The target surface covered by the binder lay on a nitroreductase from Actinomycetes. It took in the N-terminal helix, several strand and loop residues, and helical stretches further along the chain, with aromatic and aliphatic side chains interspersed among polar and charged ones.

Target sequence: MNDFNATVINEFRSNNGHVETAGFGKNLVLLHTLGAKSAEPRISPLFALPDGDSWLIIGSFAGSPKTPDWVHNLRAHPESVAVEAPSENGIERLDTAVSEVEGDDWEPAWQKFIEASEQFLKYTETAQGRRFPIFRLTPAR

Starting sequence of the 67-residue minibinder: QYRLDLTDKEIFDLIEEVGEDNPDYQFFMNMRDFRKIFKEKEPKKVKEGKRRLIKLVNKALDEKRAQ

Predicted structure:
Amino acid sequence: MNDFNATVINEFRSNNGHVETAGFGKNLVLLHTLGAKSAEPRISPLFALPDGDSWLIIGSFAGSPKTPDWVHNLRAHPESVAVEAPSENGIERLDTAVSEVEGDDWEPAWQKFIEASEQFLKYTETAQGRRFPIFRLTPAR
Amino acid sequence: QYRLDLTDKEIFDLIEEVGEDNPDYQFFMNMRDFRKIFKEKEPKKVKEGKRRLIKLVNKALDEKRAQ
């Protein structure tokens, strides 16, 4: 474990989701997963879009042709997923149900990301045809 | 020592030089995403956050080269 990951996580938790290197607000969350192979706990700071009572997250990986590790983690261990998100009174951790956005549902969700930032369109220029997986995280009760 | 005024492309190239096997690679790429998406909202914090990222990527490169 390196100092950079721990620093970002600690800053998020101690500063109401405000991280100097990333920003703040409802669009920065900490995704908790289990490593696909190792089953070790992993925490990934991610951009997320609020969508009703849920969040949408996207495996854009800064436009890399490679898939980020957290996508593999979600697919391998979908039952062990939680989100830490900013709330009115600090940071709230919620266990989540995970569903991958597939089929005809993908394009509307993708459009929501493009509307949030044109940067997602620019990412397709370097992704070498990789379609970015999108997941919906819904609080479990 | 290190240039701290790198372009986005230069930062990405440094992250790729660190390599996928480095445990920080995933966070470096996630921070690249955040910086690109949120750059206009807090320009002073984005600039300082960029400098922090460059220092950490170069540290990871130094550690790789020492191995």
């Amino acid at each position: 474990m390196n100092d950079f990951n721990a620093t970002v996580i600690n800053e998020f938790r101690s500063n109401n989701g405000h991280v100097e290197t990333a920003g703040f607000g409802k669009n920065l969350v900490l995704l908790h997963t289990l490593g696909a192979k190792s089953a070790e706990p992993r925490i990934s700071p991610l951009f997320a879009l609020p969508d009703g009572d849920s969040w949408l997250i996207i495996g854009s990986f800064a436009g890399s042709p490679k898939t980020p590790d957290w996508v593999h983690n979600l697919r391998a261990h979908p039952e062990s997923v939680a989100v830490e998100a900013p709330s009115e009174n600090g940071i709230e951790r919620l266990d989540t149900a995970v569903s991958e956005v597939e089929g005809d549902d993908w394009e509307p969700a993708w459009q929501k990301f493009i509307e949030a930032s044109e940067q997602f369109l620019k990412y397709t220029e370097t992704a070498q045809g990789r379609r970015f997986p999108i997941f919906r995280l819904t609080p479990a009760r | 020592q290190y240039r701290l005024d790198l372009t986005d492309k230069e930062i990405f190239d440094l992250i790729e030089e660190v390599g996928e096997d480095n445990p920080d690679y995933q966070f470096f790429m996630n921070m690249r995403d955040f910086r690109k998406i949120f750059k206009e909202k807090e320009p002073k914090k984005v600039k300082e956050g960029k400098r922090r990222l460059i220092k950490l990527v170069n540290k990871a490169l130094d550690e790789k080269r020492a191995q």

All structures and binding effects here were model predictions, and experiments might show something different. Each variant was made from the incumbent, the best design up to that point, and compared with it. Every change was to the binder, and the starting design was the first incumbent.

Predicted engagement of the target by the M31Y variant persisted essentially unchanged. The starting design could not be placed reliably on the target, so M31, in binder helix 2, had no contacts to compare. The tyrosine lay against target F4, A22 and F24. These nonpolar neighbours were reasonable company for an aromatic ring, but the contacts brought no clear advantage, and methionine stayed.

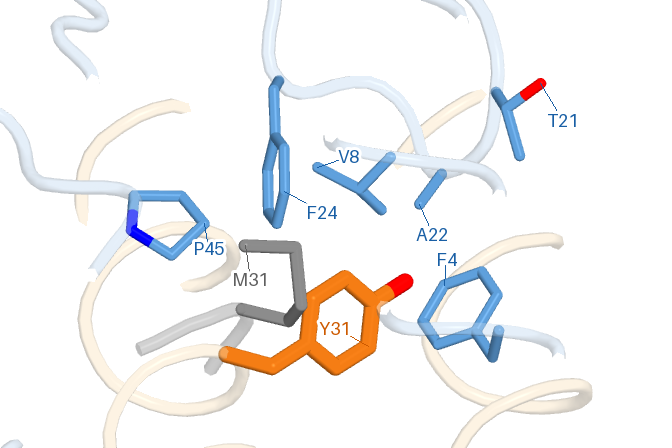
M31Y, with the old side chain in gray, the new one in orange, and target F4, V8, T21, A22, F24 and P45 in blue. Each close-up shows one of several predicted models, with close polar atoms joined by dashes; only those that persist from model to model count as bonds in the text.

Introducing E20R into the binder lowered its predicted affinity for the target. The change reversed a charge in the loop before helix 2. Neither version had a dependable binding arrangement, so no contact could account for the decline. The glutamate was kept.

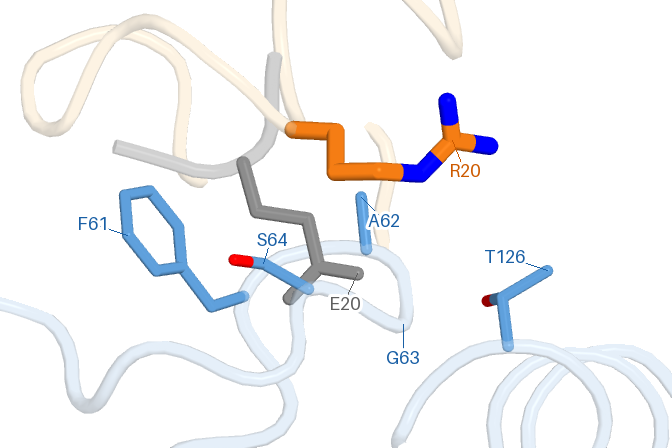
E20R near target F61, A62, G63, S64 and T126, with the old binder overlaid on the new pose.

Variant Q26K was annotated as affinity-lowering in the prediction. A neutral amide in helix 2 gave way to a longer, positively charged side chain that could donate hydrogen bonds but not accept them. The binder's placement was uncertain before and after, which left the cause open, and the change was dropped.

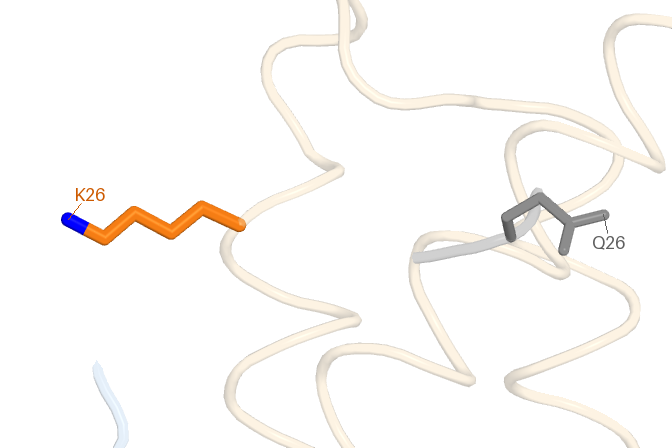
Q26K, with the old binder overlaid on the new pose and no target residue near enough to draw.

When I37A was introduced, the model showed roughly steady binding. Whereas the isoleucine had no assignable partners, the alanine in helix 2 touched target F120 and hydrogen-bonded through its own backbone to target S117. A backbone bond does not call for alanine in particular, and with no clear gain from the smaller side chain, I37 remained.

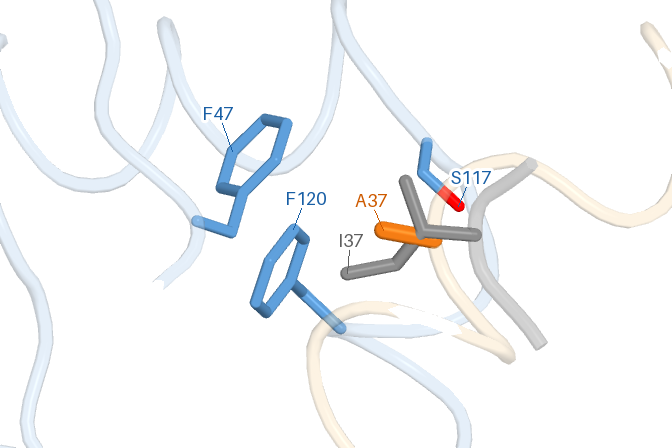
I37A beside target F47, S117 and F120.

Modelled engagement of the target by the M29I variant waned. This helix 2 position stayed hydrophobic, but a flexible chain became one branched close to the backbone. Such branching is generally less comfortable in a helix and may have contributed, though neither design docked convincingly enough to support an explanation from contacts. M29 was retained.

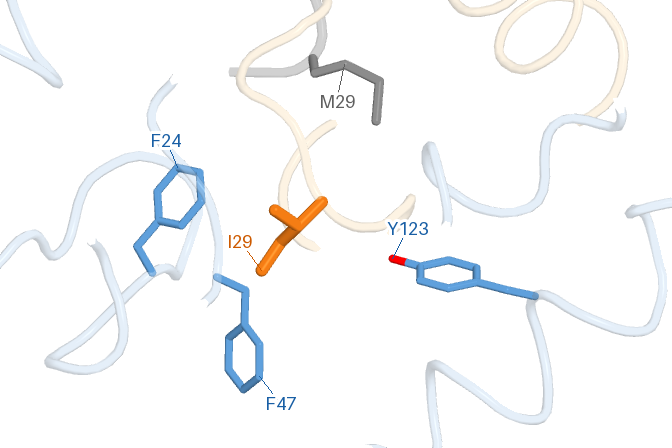
M29I near target F24, F47 and Y123, with the old binder superimposed on the new pose.

Introducing E48R into the binder kept its predicted affinity about level. The glutamate in helix 3 had no defined contacts, and the arginine only grazed target E20. Although the two carried opposite charges, no salt bridge was seen, and so slight an encounter apparently added little. The incumbent stood.

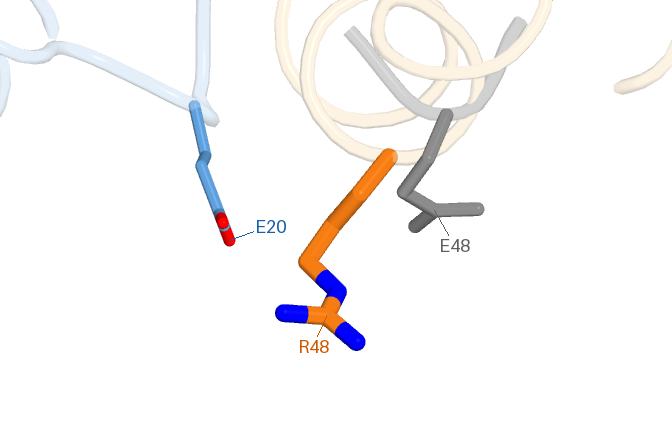
E48R beside target E20.

Variant E48I was predicted to be affinity-lowering. Like the incumbent, it lacked a trustworthy position on the target, so contacts offered no reason. Since glutamate and arginine had fared alike, one possible inference was that this site preferred a long, polar, helix-friendly residue of either charge to a branched hydrophobic one. E48 stayed.

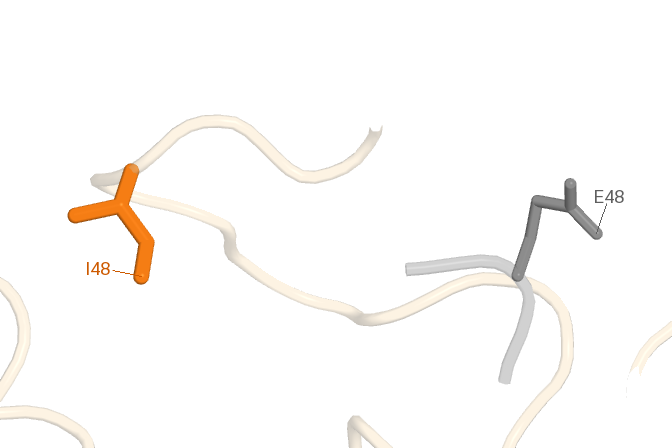
E48I, with the old binder superimposed on the new pose and no target residue within drawing range.

With D33I introduced, the model showed looser binding. The change removed a carboxylate from helix 2, and with it any chance of side-chain hydrogen bonding at that position. The complex was poorly defined with either residue, so no lost partner could be identified from this comparison. The aspartate was kept.

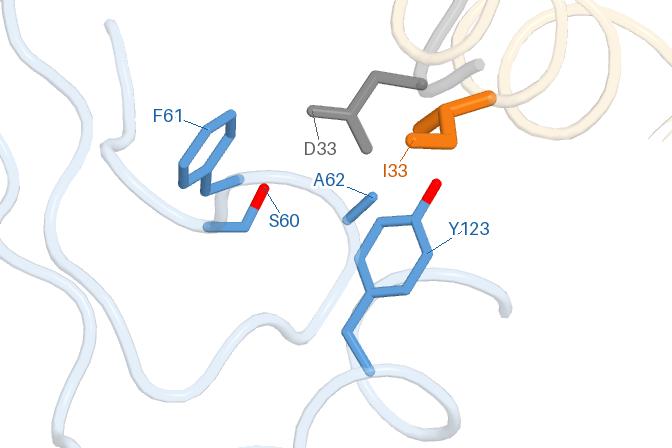
D33I with target S60, F61, A62 and Y123.

Computed engagement of the target by the Q26N variant weakened. Asparagine preserved the amide of glutamine on a chain shorter by a methylene group. Reach might therefore have mattered as well as chemistry, although there was no reliable bound geometry to confirm it. The starting design remained the incumbent.

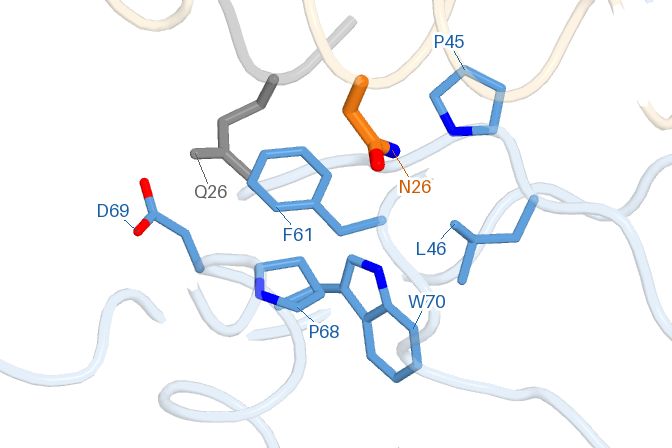
Q26N among target P45, L46, F61, P68, D69 and W70.

Introducing R32F into the binder greatly raised its predicted affinity for the target. The design with arginine had no settled placement, whereas this one adopted a well-defined pose, with F32 in helix 2 resting against target A62. A nonpolar ring probably suited the methyl group of that loop alanine better than a flexible, charged side chain did. The direct contact was modest for so large an effect, suggesting that removing the arginine also helped the rest of the helix to seat. This variant became the incumbent.

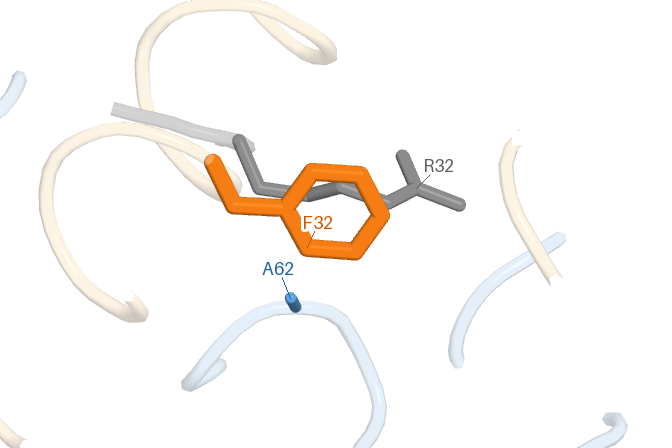
R32F beside target A62.

Variant F34I was annotated as approximately affinity-preserving in the prediction. In helix 2, the phenylalanine had contacted target F24, N27, L28, L46 and F47. Isoleucine kept L28 and L46 and reached target A22 and P45 in place of the others. Binder F38 picked up target N27 and F47, and binder M31 met target P45, while binder D24 stopped leaning on target N2. Neighbouring side chains seemed to compensate for the missing ring, but there was no net benefit and F34 stayed.

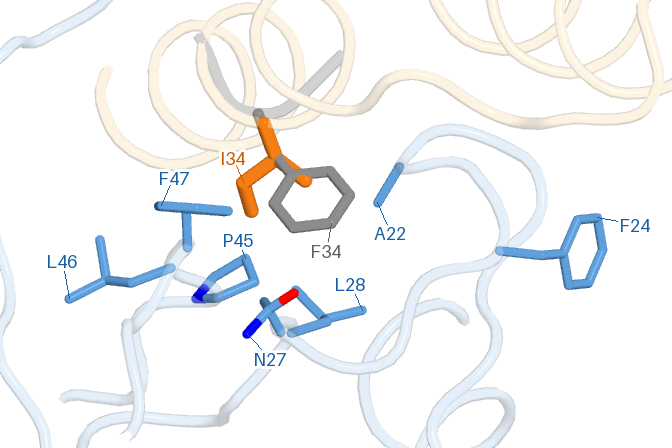
F34I among target A22, F24, N27, L28, P45, L46 and F47.

When N30F was introduced, the predicted result was looser binding. The asparagine in helix 2 had only brushed target S44, P45, L46, F61 and W70, while the phenylalanine pressed against target L28, P45 and L46. Binder F38 and K45 also gained contacts. However, binder D33 lost both its packing against target F61 and its hydrogen bond to that residue's backbone, and binder D24 lost its hydrogen bond to target N5. The bulky ring may have shifted the helix, adding nonpolar contact at the expense of more valuable polar bonds. The change was discarded.

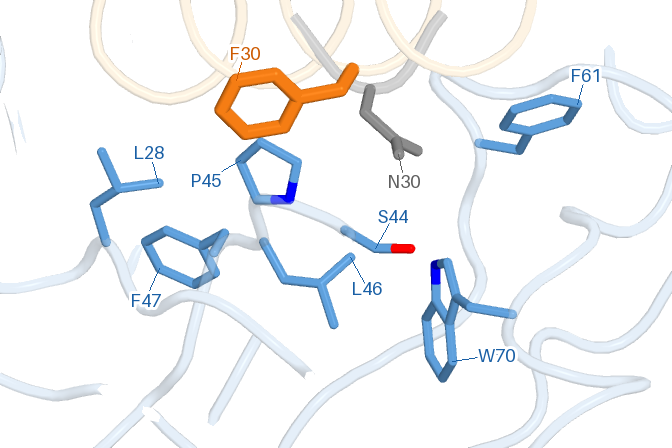
N30F among target L28, S44, P45, L46, F47, F61 and W70.

Predicted engagement of the target by the Q26R variant fell sharply. In the incumbent, Q26 lay against target F61 and D69 and hydrogen-bonded to both the side chain and the backbone of D69. With arginine, the binder could no longer be positioned with confidence. A positive charge near an aspartate might look attractive, but this result, like the earlier one with lysine, suggested that the size and bonding geometry of glutamine counted for more. Q26 was kept.

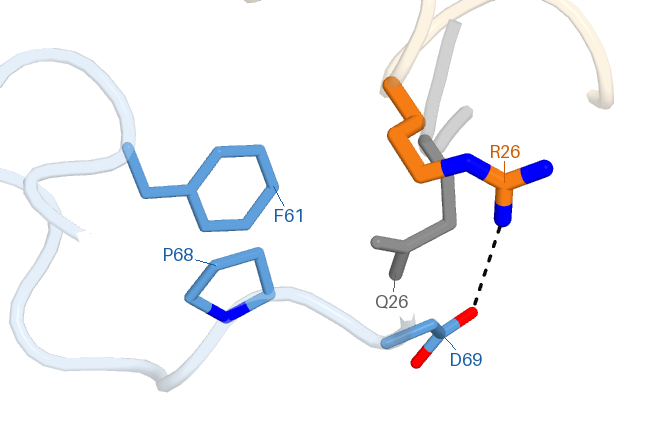
Q26R with target F61, P68 and D69.

Introducing D24N into the binder left its computed affinity about the same. Near the start of helix 2, the aspartate had hydrogen-bonded to target N2 and N5 and nestled against N2. Asparagine retained only the bond to N2. Binder M31 also lost contact with target F24, and binder R52 with target F4. Neither the charge nor the bond to N5 appeared essential, and the incumbent was unchanged.

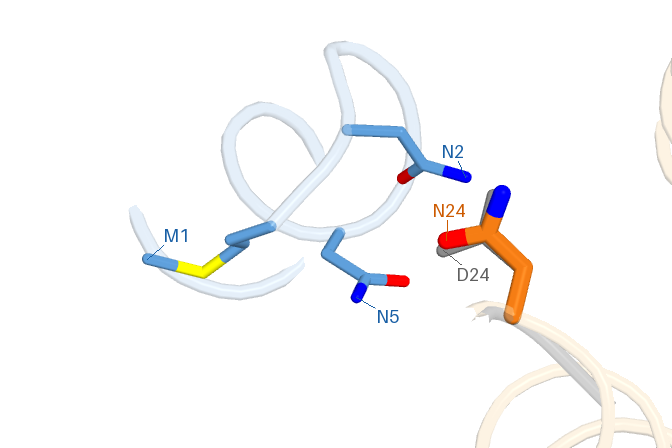
D24N beside target M1, N2 and N5.

Variant R35L was predicted to be affinity-enhancing. The arginine in helix 2 had made no persistent contact with the target, and the leucine only skimmed target A22. Around it, binder F28 gained target F4, binder M31 traded target F24 for P45, and binder F38 traded target G25 for F24, while binder F34 lost target N27. The direct contact hardly explained the gain. Replacing a charge with a helix-friendly hydrophobic residue may have let the surrounding nonpolar surfaces fit together better. R35L was carried forward with R32F.

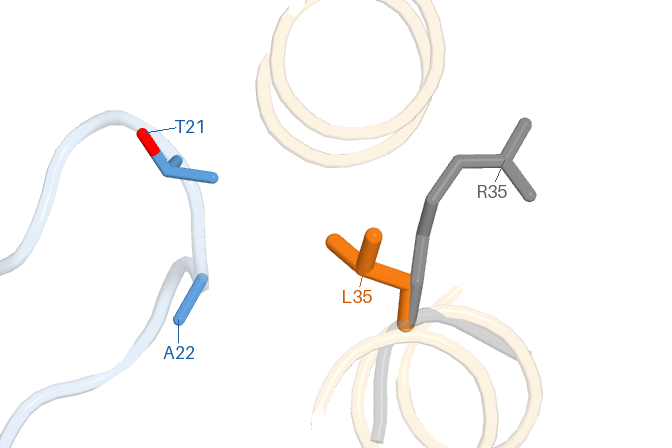
R35L beside target T21 and A22.

With K36L introduced, the model showed tighter binding. Both lysine and leucine at this helix 2 position lay against target Q119 and Y123, so the partners were the same. Leucine plausibly covered the tyrosine ring without the cost of holding a charge at the interface. Elsewhere, binder M31 gained target V8 and T21 and binder F34 regained target N27, while binder D24 lost its hydrogen bond to target N5 and binder I37 parted from target Y123. K36L joined the incumbent.

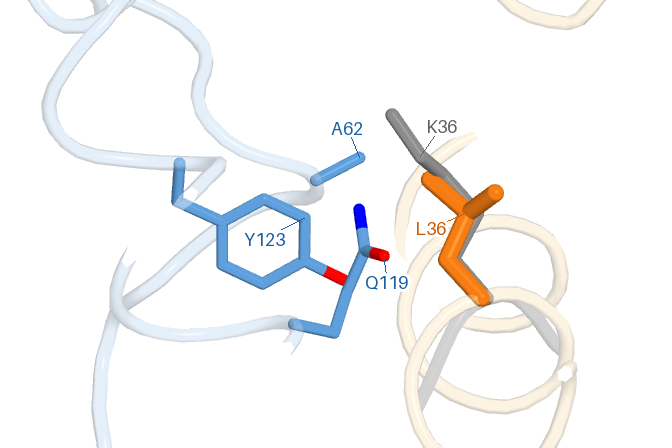
K36L with target A62, Q119 and Y123.

Modelled engagement of the target by the F27I variant held about steady. The phenylalanine in helix 2 had sat against target F4, N5, V8 and P45, and isoleucine reached the same residues, although binder M31 lost its contact with P45. The patch seemed to accept a sizeable hydrophobic group without requiring a ring. The change was not adopted.

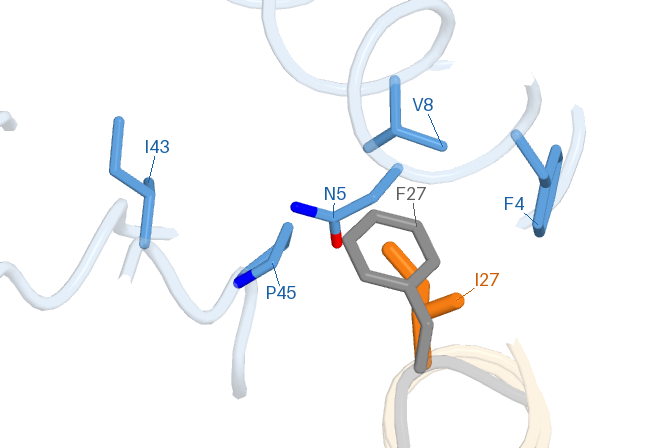
F27I among target F4, N5, V8, I43 and P45.

Introducing F27L into the binder roughly maintained its predicted affinity. Leucine also preserved the contacts with target F4, N5, V8 and P45. Binder D24 gained target F4, while binder N30, M31 and V46 lost target L46, P45 and F24, respectively. These shifts had little net effect, supporting the view that position 27 tolerated several hydrophobic shapes. F27 remained.

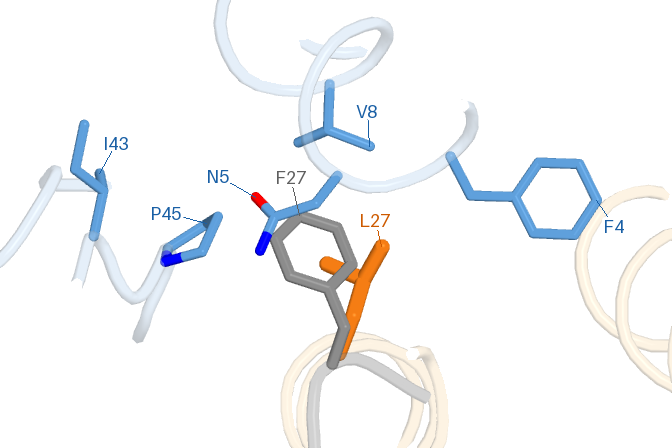
F27L among target F4, N5, V8, I43 and P45.

Variant Q26S was annotated as affinity-lowering in the prediction. Serine made only glancing contact with target F61 and D69 and lacked the hydrogen bonds that glutamine had formed with D69. Binder M29 gained target A62, but binder E40 came close to the similarly charged target E118. Serine was probably too short to do the work of glutamine, consistent with the earlier asparagine result, and charge repulsion may have added to the cost. The incumbent was retained.

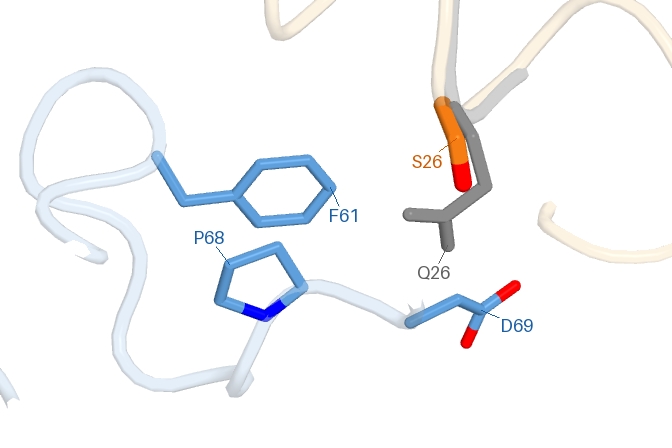
Q26S with target F61, P68 and D69.

The best design overall carried R32F, R35L and K36L. It ranked far above the start in predicted binding, and its interface was modelled with confidence.

Final sequence: QYRLDLTDKEIFDLIEEVGEDNPDYQFFMNMFDFLLIFKEKEPKKVKEGKRRLIKLVNKALDEKRAQ

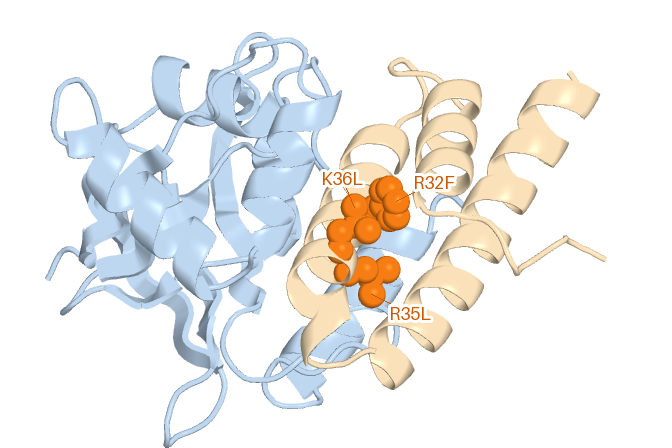
The whole final complex, with the target in pale blue, the binder in pale orange, and the side chains changed by R32F, R35L and K36L as orange spheres.

Taken together, the predictions favored a binder whose helix 2 presented a broad hydrophobic surface to this target. Phenylalanine at binder position 32, against target A62, gave the largest gain. Leucine at 35, which in the final complex met target T21, A22 and F24, and leucine at 36, against target Q119 and Y123, each added to it. Binder F27 and M31 covered the area around target V8 and P45, while binder F34, I37 and F38 together covered target F24, F47 and F120. Shape appeared negotiable at some of these sites, since position 27 accepted leucine or isoleucine and position 34 accepted isoleucine.

The predictions also favored keeping particular polar residues within that surface. These were glutamine at 26 to hydrogen-bond with target D69, the compact asparagine at 30, and aspartate at 33, which in the final complex bonded to target S60, Y123 and the backbone of F61. Outside helix 2, binder E16 and E20 formed salt bridges with target K66, a possible reason for the poor showing of E20R, and binder R52 paired with target E11.

The choices the models disfavored were the original positive charges at binder positions 32, 35 and 36, a bulky ring at 30, and either a shorter or a positively charged substitute for Q26. On less certain structural evidence, they also disfavored arginine at 20 and isoleucine at 29, 33 or 48. Added hydrophobicity improved predicted binding where it replaced basic residues along helix 2 and left the hydrogen bonds of Q26 and D33 intact.